Biochemist: The target is a Hyphomicrobiales protein annotated as RNA signal recognition particle: MFISGWVVPVPTDKREEFKKWAEVSVAFFKENGAIDAVNGWGDYVPDGQLTSLPMAVKLQPGETVVFGWIVWPDKETNDRTMQAMMVDPRFGPEQNPMPADGKRIIFGGFSLLNRM

The starting nanobody, numbered sequentially along its chain, is: EVKLVESGGGLVQPGGSLRLSCAASGSDLSYPLEGWYRQTPGKQRDLVADIFSDGKANYGDSVKGRFTISRDNTKNTVYLQMNSLKPEDTAVYYCYGLSYSFTPYWGQGTQVTVSS

Backbone model:
């Protein structure tokens, strides 16, 4: 299995806008074979001293940390889904803009180590 | 706002070579996926080649072995080396990128014409 993960700073007053934005993406991921797709709205996210999620995304006053991930059967399914997103009319700079600063999103792909 | 600018298109004889460049401007964001599509009049866009942020490249069947995609992260530029060009490679070539906010970006297109 393969995992895509992200951390993004979202204006706190745009929680519902972000939820609606994410529902379009999550629906698309599930249509394309995602096993699971989640976004978590920050509840308790420590500021840290040496490092933290707020530091990593340069969190600003009035923003909340969102943590999310997608579980895929394999990396090939993730890759094909990203390719399909390029040409899907639901996505585009004007069609479904993320209600957050995309420059501060952090993102990665991970091979499954374990599942208990 | 991210802008993609293609260059390197033109007229070439069969068997010739061209190198397309796609420069990204307006952000230092890494794309998880970048690539090239091409379109002939009256047809849908065909995948030519793409490259993921981990360096994995994919090619359309009709160009495999003749075209090479590469990325220079220091210049934020994606290249398409096109060798052994054929008349059926005649098309408008579009650079594209998918941002980490799932926003696709397309270049304006550059014409490649292969004729004797």
């Amino acid at each position: 299995m393969f995992i895509s993960g992200w951390v993004v700073p979202v204006p706190t007053d745009k929680r519902e806008e972000f939820k609606k934005w994410a529902e379009v993406s999550v629906a698309f991921f599930k249509e394309n074979g995602a096993i699971d797709a989640v976004n978590g709205w920050g509840d308790y996210v420590p500021d840290g001293q040496l490092t933290s999620l707020p530091m990593a995304v340069k969190l600003q006053p009035g923003e909340t940390v969102v943590f999310g991930w997608i579980v895929w059967p394999d990396k090939e399914t993730n890759d094909r889904t990203m390719q399909a997103m390029m040409v899907d009319p639901r996505f585009g700079p004007e069609q479904n803009p993320m209600p957050a600063d995309g420059k501060r999103i952090i993102f990665g792909g991970f091979s499954l180590l374990n599942r208990m | 706002e991210v802008k993609l600018v293609e260059s390197g298109g033109g007229l070439v004889q069969p068997g010739g070579s061209l190198r397309l460049s796609c420069a990204a401007s307006g952000s230092d964001l890494s794309y998880p996926l970048e690539g090239w599509y091409r379109q002939t009049p009256g047809k849908q866009r065909d995948l030519v080649a793409d490259i993921f942020s981990d360096g994995k490249a994919n090619y359309g069947d009709s160009v495999k072995g003749r075209f090479t995609i590469s990325r220079d992260n220091t210049k934020n530029t994606v290249y398409l080396q096109m060798n052994s060009l054929k008349p059926e490679d005649t098309a408008v070539y579009y650079c594209y990128g998918l941002s980490y906010s799932f926003t696709p970006y397309w270049g304006q297109g550059t014409q490649v014409t292969v004729s004797s």

Structural biologist: Every structure and change in binding here comes from a model's prediction, not from measurement.

Biochemist: The binder's Asp50 hydrogen-bonds to target Gln83, and its Tyr96 rests on Met86. If we make D50I/Y96T, do we lose predicted affinity?

Structural biologist: No, we gain it, making this the parent sequence. Ile50 and Thr96 pack against those same partners, while binder Leu33 reaches Met86 and Asn58 hydrogen-bonds to Gln83. Neighbors may be settling closer, though neither substitution can be credited alone.

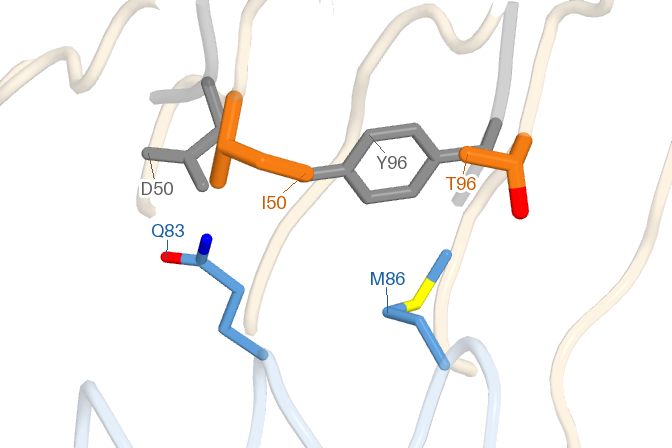
D50I/Y96T beside Gln83 and Met86, with old side chains gray, new ones orange and target residues blue. These views use one predicted model apiece and draw its polar contacts as dashes; the text goes by what most predictions agree on, which may be fewer bonds.

Biochemist: Leu98 in CDR3 touches target Met82, Met85 and Met86; Ser101 touches Met98. If L98F/S101W were the only difference, would modelled binding stay the same?

Structural biologist: No, it would decrease. Phe98 loses Met82, Trp101 moves to target Trp6 and Ile70, and the binder shifts. The rings may be too bulky for the original fit.

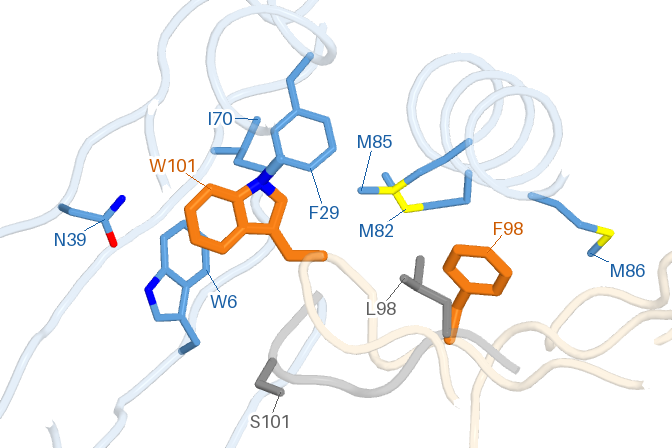
L98F/S101W near target Trp6, Ile70 and Met85, with the old binder overlaid on the new pose.

Biochemist: Tyr100 lies against target Ile105 and Phe107, and Ser101 against Met98. Is Y100F/S101A predicted to bind more tightly than the parent sequence?

Structural biologist: No, far less tightly. No reliable pose emerges, so contacts cannot explain why removing these hydroxyls costs so much.

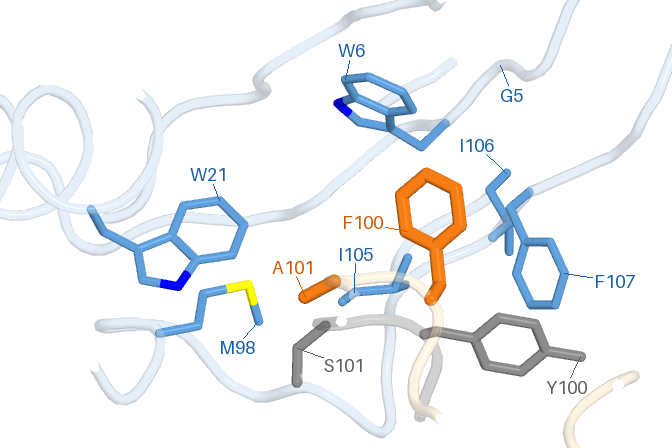
Y100F/S101A near target Met98, Ile105 and Phe107.

Biochemist: Asp54 in CDR2 forms a salt bridge with target Lys75, and Leu98 sits on the methionines. What predicted outcome would you anticipate for D54L/L98N?

Structural biologist: A steep decline. The binder moves, Leu54 has no stable partner, and Asn98 ends up at target Phe107. Losing a charge pair and a hydrophobic anchor probably unseats it.

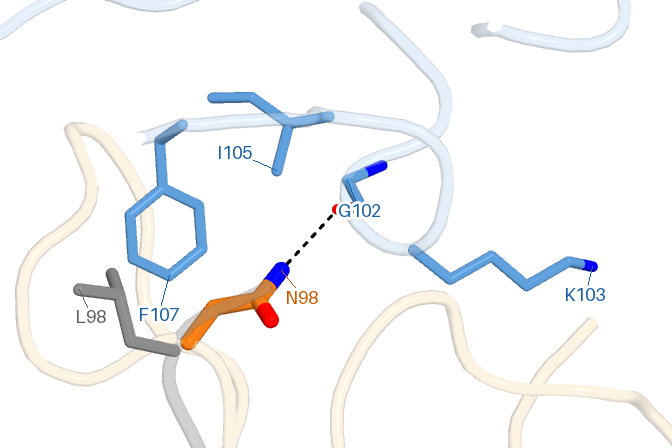
L98N near target Ile105 and Phe107, with the old binder overlaid on the new pose.

Biochemist: Ile50 touches target Gln83, Lys56 pairs with Asp79, Ser101 meets Met98, and Thr103 meets Pro93. Does I50D/K56R/S101L/T103H cost predicted affinity?

Structural biologist: Yes, affinity falls. Asp50 hydrogen-bonds to Gln83, and Arg56 keeps the salt bridge but sits near the target's positive Lys75. Leu101 moves to Trp6 and Trp21, while His103 only grazes the target. Larger loop residues may drive the accompanying shift in pose.

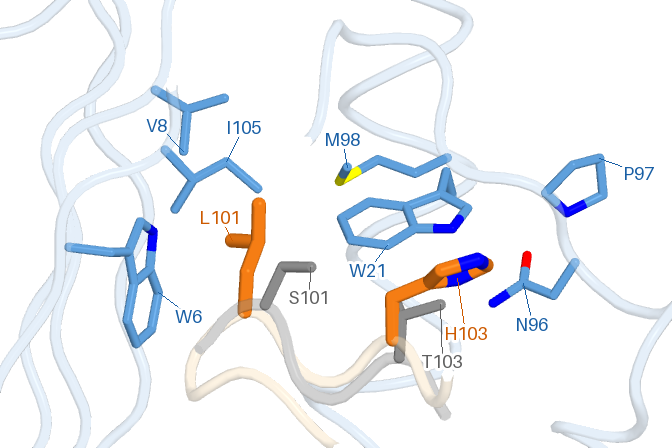
S101L/T103H near target Trp6, Trp21 and Met98, with the old binder overlaid on the new pose.

Biochemist: Thr96 and Leu98 both contact the target's Met86. With T96G/L98R, would computed binding be unchanged?

Structural biologist: No, it would drop sharply. Gly96 hardly reaches Met86, and Arg98 hydrogen-bonds to the target's Met82 backbone but loses Met85. That bond probably cannot repay placing a charge among methionines.

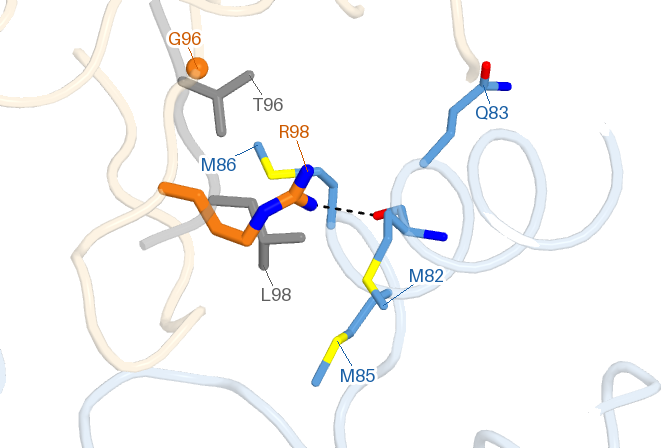
T96G/L98R beside target Met82, Met85 and Met86.

Biochemist: Leu33 in CDR1 touches target Met82, Gln83 and Met86, while Ala57 has no steady partner. Does L33I/A57I bind more tightly in the model?

Structural biologist: No, about as tightly, so the parent sequence stays. Ile33 keeps the same partners and Ile57 gains none, suggesting that either leucine or isoleucine fits at 33.

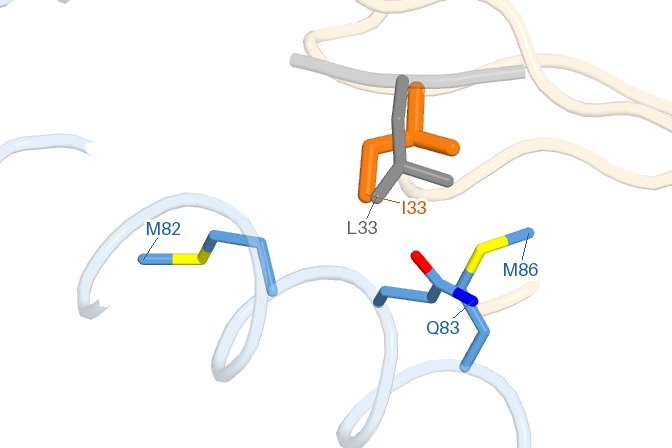
L33I against target Met82, Gln83 and Met86.

Biochemist: Asn58 hydrogen-bonds to target Gln83, and Phe102 nestles among Trp21, Phe29, Met82 and Met85. What would you expect from N58G/F102Q?

Structural biologist: A large predicted decline, with no dependable pose. Glutamine is presumably a poor filler for that hydrophobic pocket, though losing Asn58 may contribute.

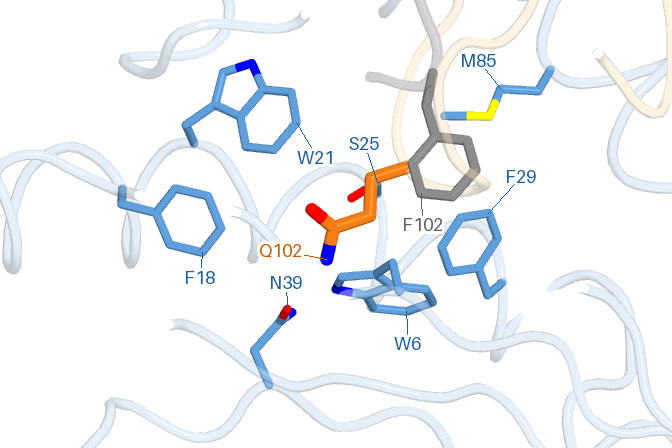
F102Q among target Trp21, Phe29 and Met85.

Biochemist: Leu33 and Thr96 share target Met86, Tyr100 covers Ile105 and Phe107, and Ser101 touches Met98. Do we lose modelled affinity with L33G/T96V/Y100E/S101A?

Structural biologist: Yes, a great deal. The binder shifts, Gly33 and Val96 lose steady contact, Glu100 retains only Phe107, and Ala101 merely brushes the target. Stripping hydrophobic surface from 33 and 100 is a plausible cause.

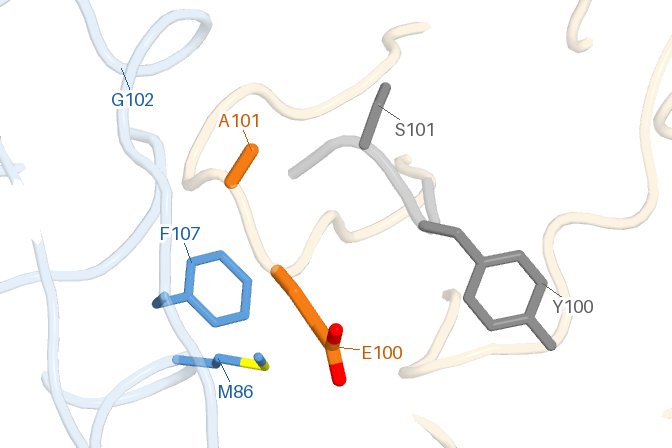
Y100E/S101A near target Gly102 and Phe107, with the old binder overlaid on the new pose.

Biochemist: Ile50, Phe52, Asp54 and Thr96 meet target Gln83, Asp79, Lys75 and Met86, respectively. Would I50M/F52V/D54Y/T96P leave predicted binding the same?

Structural biologist: No, it would fall drastically, and the binder cannot be placed with confidence. Losing the Lys75 charge pair or forcing proline into a strand could be responsible.

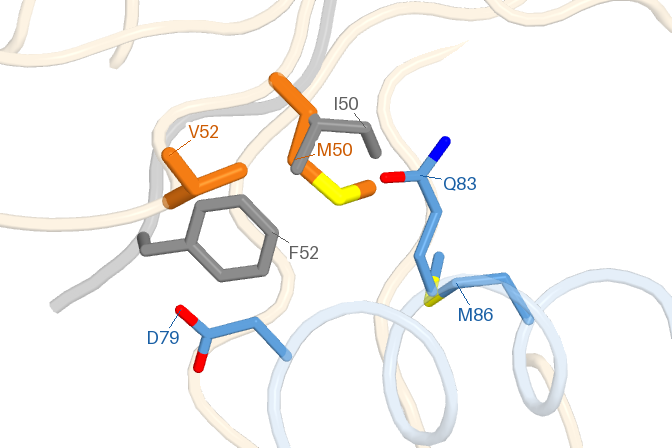
I50M/F52V near target Asp79 and Gln83, with the variant overlaid on the earlier pose.

Biochemist: Ser101 touches target Met98, and Thr103 touches Pro93. Is S101T/T103M expected to bind more tightly?

Structural biologist: No, much less tightly in the model. Both side chains grow and might crowd the loop, but there is no trustworthy pose to confirm it.

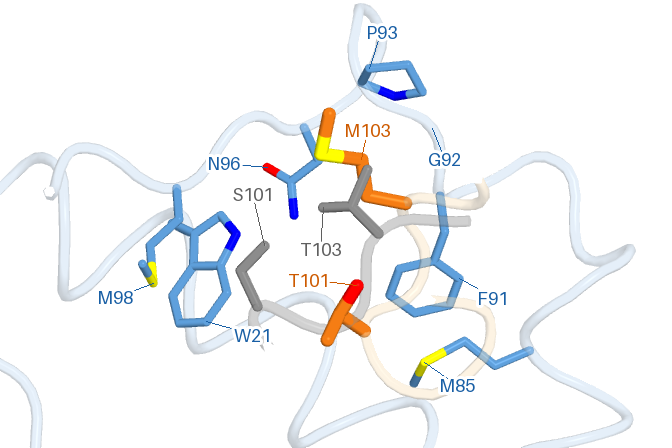
S101T/T103M near target Pro93 and Met98, with the variant overlaid on the earlier pose.

Biochemist: Glu34 makes no steady target contact, and Tyr100 rests on target Ile105 and Phe107. What do you anticipate from E34M/Y100F?

Structural biologist: A predicted improvement, giving a new parent sequence. Phe100 keeps both partners, so the hydroxyl looks dispensable here despite the Y100F/S101A result. Binder Pro32 gains Met82, and Lys56 pairs with Glu76. Met34 stays off the interface, so any effect it has is presumably indirect.

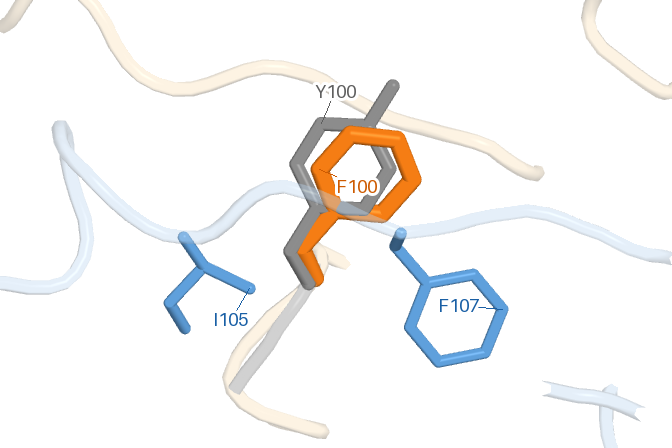
Y100F against target Ile105 and Phe107.

Biochemist: Leu33 and Leu98 touch target Met82, Phe102 fills the pocket by Phe29, and Thr103 meets Gly92 and Pro93. If we make L33F/L98K/F102L/T103F, does computed affinity fall?

Structural biologist: Yes, severely. The binder shifts: Phe33 holds only Met86, Leu102 only Met82, and Lys98 scarcely makes contact. Phe103 takes over part of the pocket, at Trp21 and Met85, apparently without compensating.

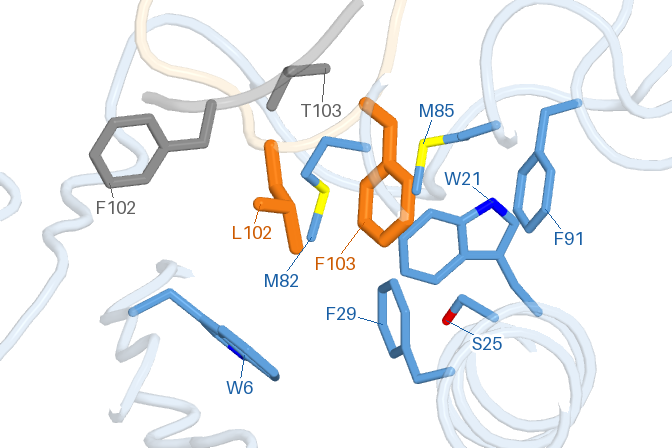
F102L/T103F near target Trp21, Met82 and Met85, with the old binder overlaid on the new pose.

Biochemist: Pro32 touches target Met82, Ile50 packs against Gln83, Asn58 just grazes it, and Ser101 meets Met98. With P32I/I50D/N58T/S101A, would modelled binding hold steady?

Structural biologist: No, it would increase, and this becomes the parent sequence. Ile32 spans Met82 and Phe107, Asp50 and Thr58 both hydrogen-bond to Gln83, and Ala101 keeps Met98. Wider packing and well-matched polar partners probably help. Asp50's return and Ala101's mixed history suggest that context matters.

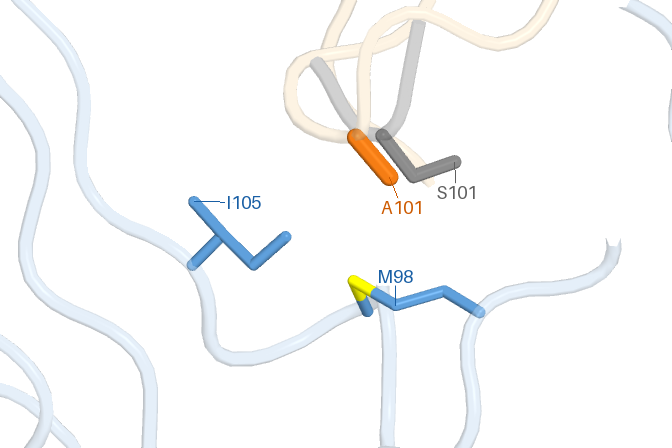
S101A beside target Met98 and Ile105.

Biochemist: Leu98 contacts target Met82, Met85 and Met86, and Tyr105 lies on Pro93. Is L98F/Y105V predicted to bind more tightly?

Structural biologist: No, far less tightly. The pose moves, Phe98 loses Met86, and Val105 loses steady contact. Valine is probably too short, and phenylalanine again seems an awkward fit.

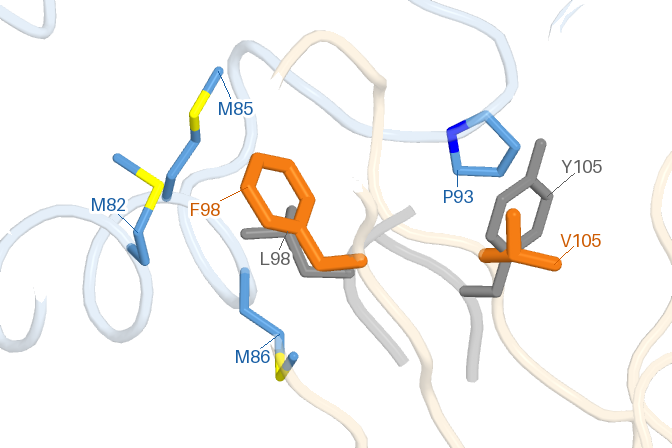
L98F/Y105V near target Met82, Met85, Met86 and Pro93.

Biochemist: Phe52 touches target Asp79 and Met82, Asp54 pairs with Lys75, Lys56 with Asp79, and Phe100 covers Ile105, Ile106 and Phe107. What would you expect from F52Y/D54N/K56M/F100L?

Structural biologist: A decline in predicted binding. Tyr52 hydrogen-bonds to Asp79 and Met56 packs on Lys75, but both salt bridges vanish and Leu100 loses Ile106. The neutral replacements seemingly cannot make up the difference.

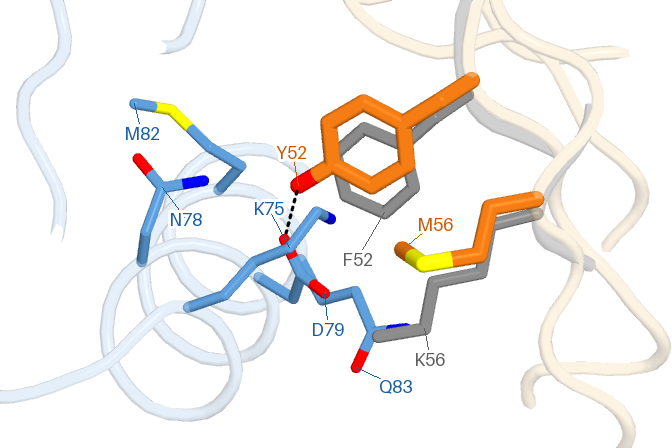
F52Y/K56M near target Lys75, Asp79 and Met82.

Biochemist: Leu33 touches target Gln83, and Phe102 sits among Trp6, Phe29, Met82, Met85 and Phe107. Do we lose modelled affinity with L33F/F102E?

Structural biologist: Yes, heavily. Phe33 adds Met82 and Met86, while Glu102 hydrogen-bonds to target Ser25 and touches Trp21 and Met85, losing the other pocket contacts. Burying a carboxylate there is the likelier problem.

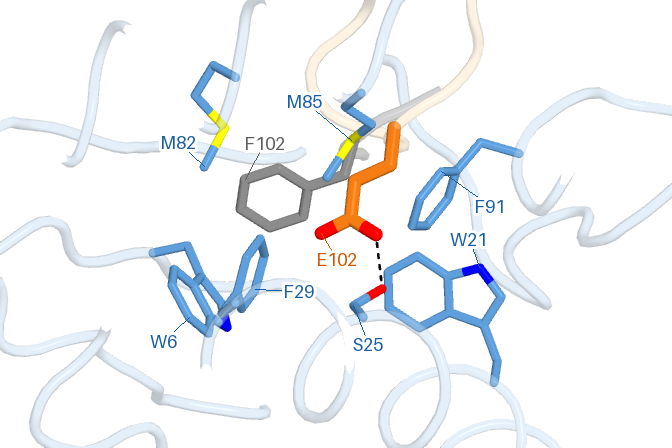
F102E among target Trp21, Ser25, Phe29 and Met85.

Biochemist: Which design comes out best, and what does this target want?

Structural biologist: The design from the P32I/I50D/N58T/S101A step, which also carries Y96T, E34M and Y100F, is predicted to bind far better than the start: EVKLVESGGGLVQPGGSLRLSCAASGSDLSYILMGWYRQTPGKQRDLVADIFSDGKATYGDSVKGRFTISRDNTKNTVYLQMNSLKPEDTAVYYCTGLSFAFTPYWGQGTQVTVSS

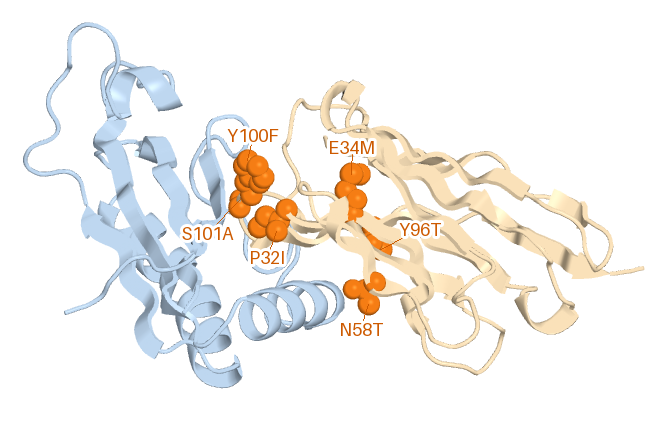
The final complex, with the target pale blue, the binder pale orange and side chains differing from the start as orange spheres.

Structural biologist: The predictions favor a hydrophobic center. Binder Leu98 lies against target Met82, Met85 and Met86, Phe102 fills the pocket by Phe29, Phe100 covers Ile105 through Phe107, and Ile32 links Met82 with Phe107. Leucine or isoleucine suits binder position 33, small residues suit 101 and 103, and Tyr105 rests on target Pro93.

At the polar edge, they favor binder Asp54 opposite Lys75, Lys56 opposite Asp79, and hydrogen-bonding partners at 50 and 58 for Gln83. They disfavor charged or polar residues at 98 and 102, a ring at 98, extra bulk at 101 and 103, and loss of the salt bridges. Because substitutions were always made in groups, each preference remains an inference.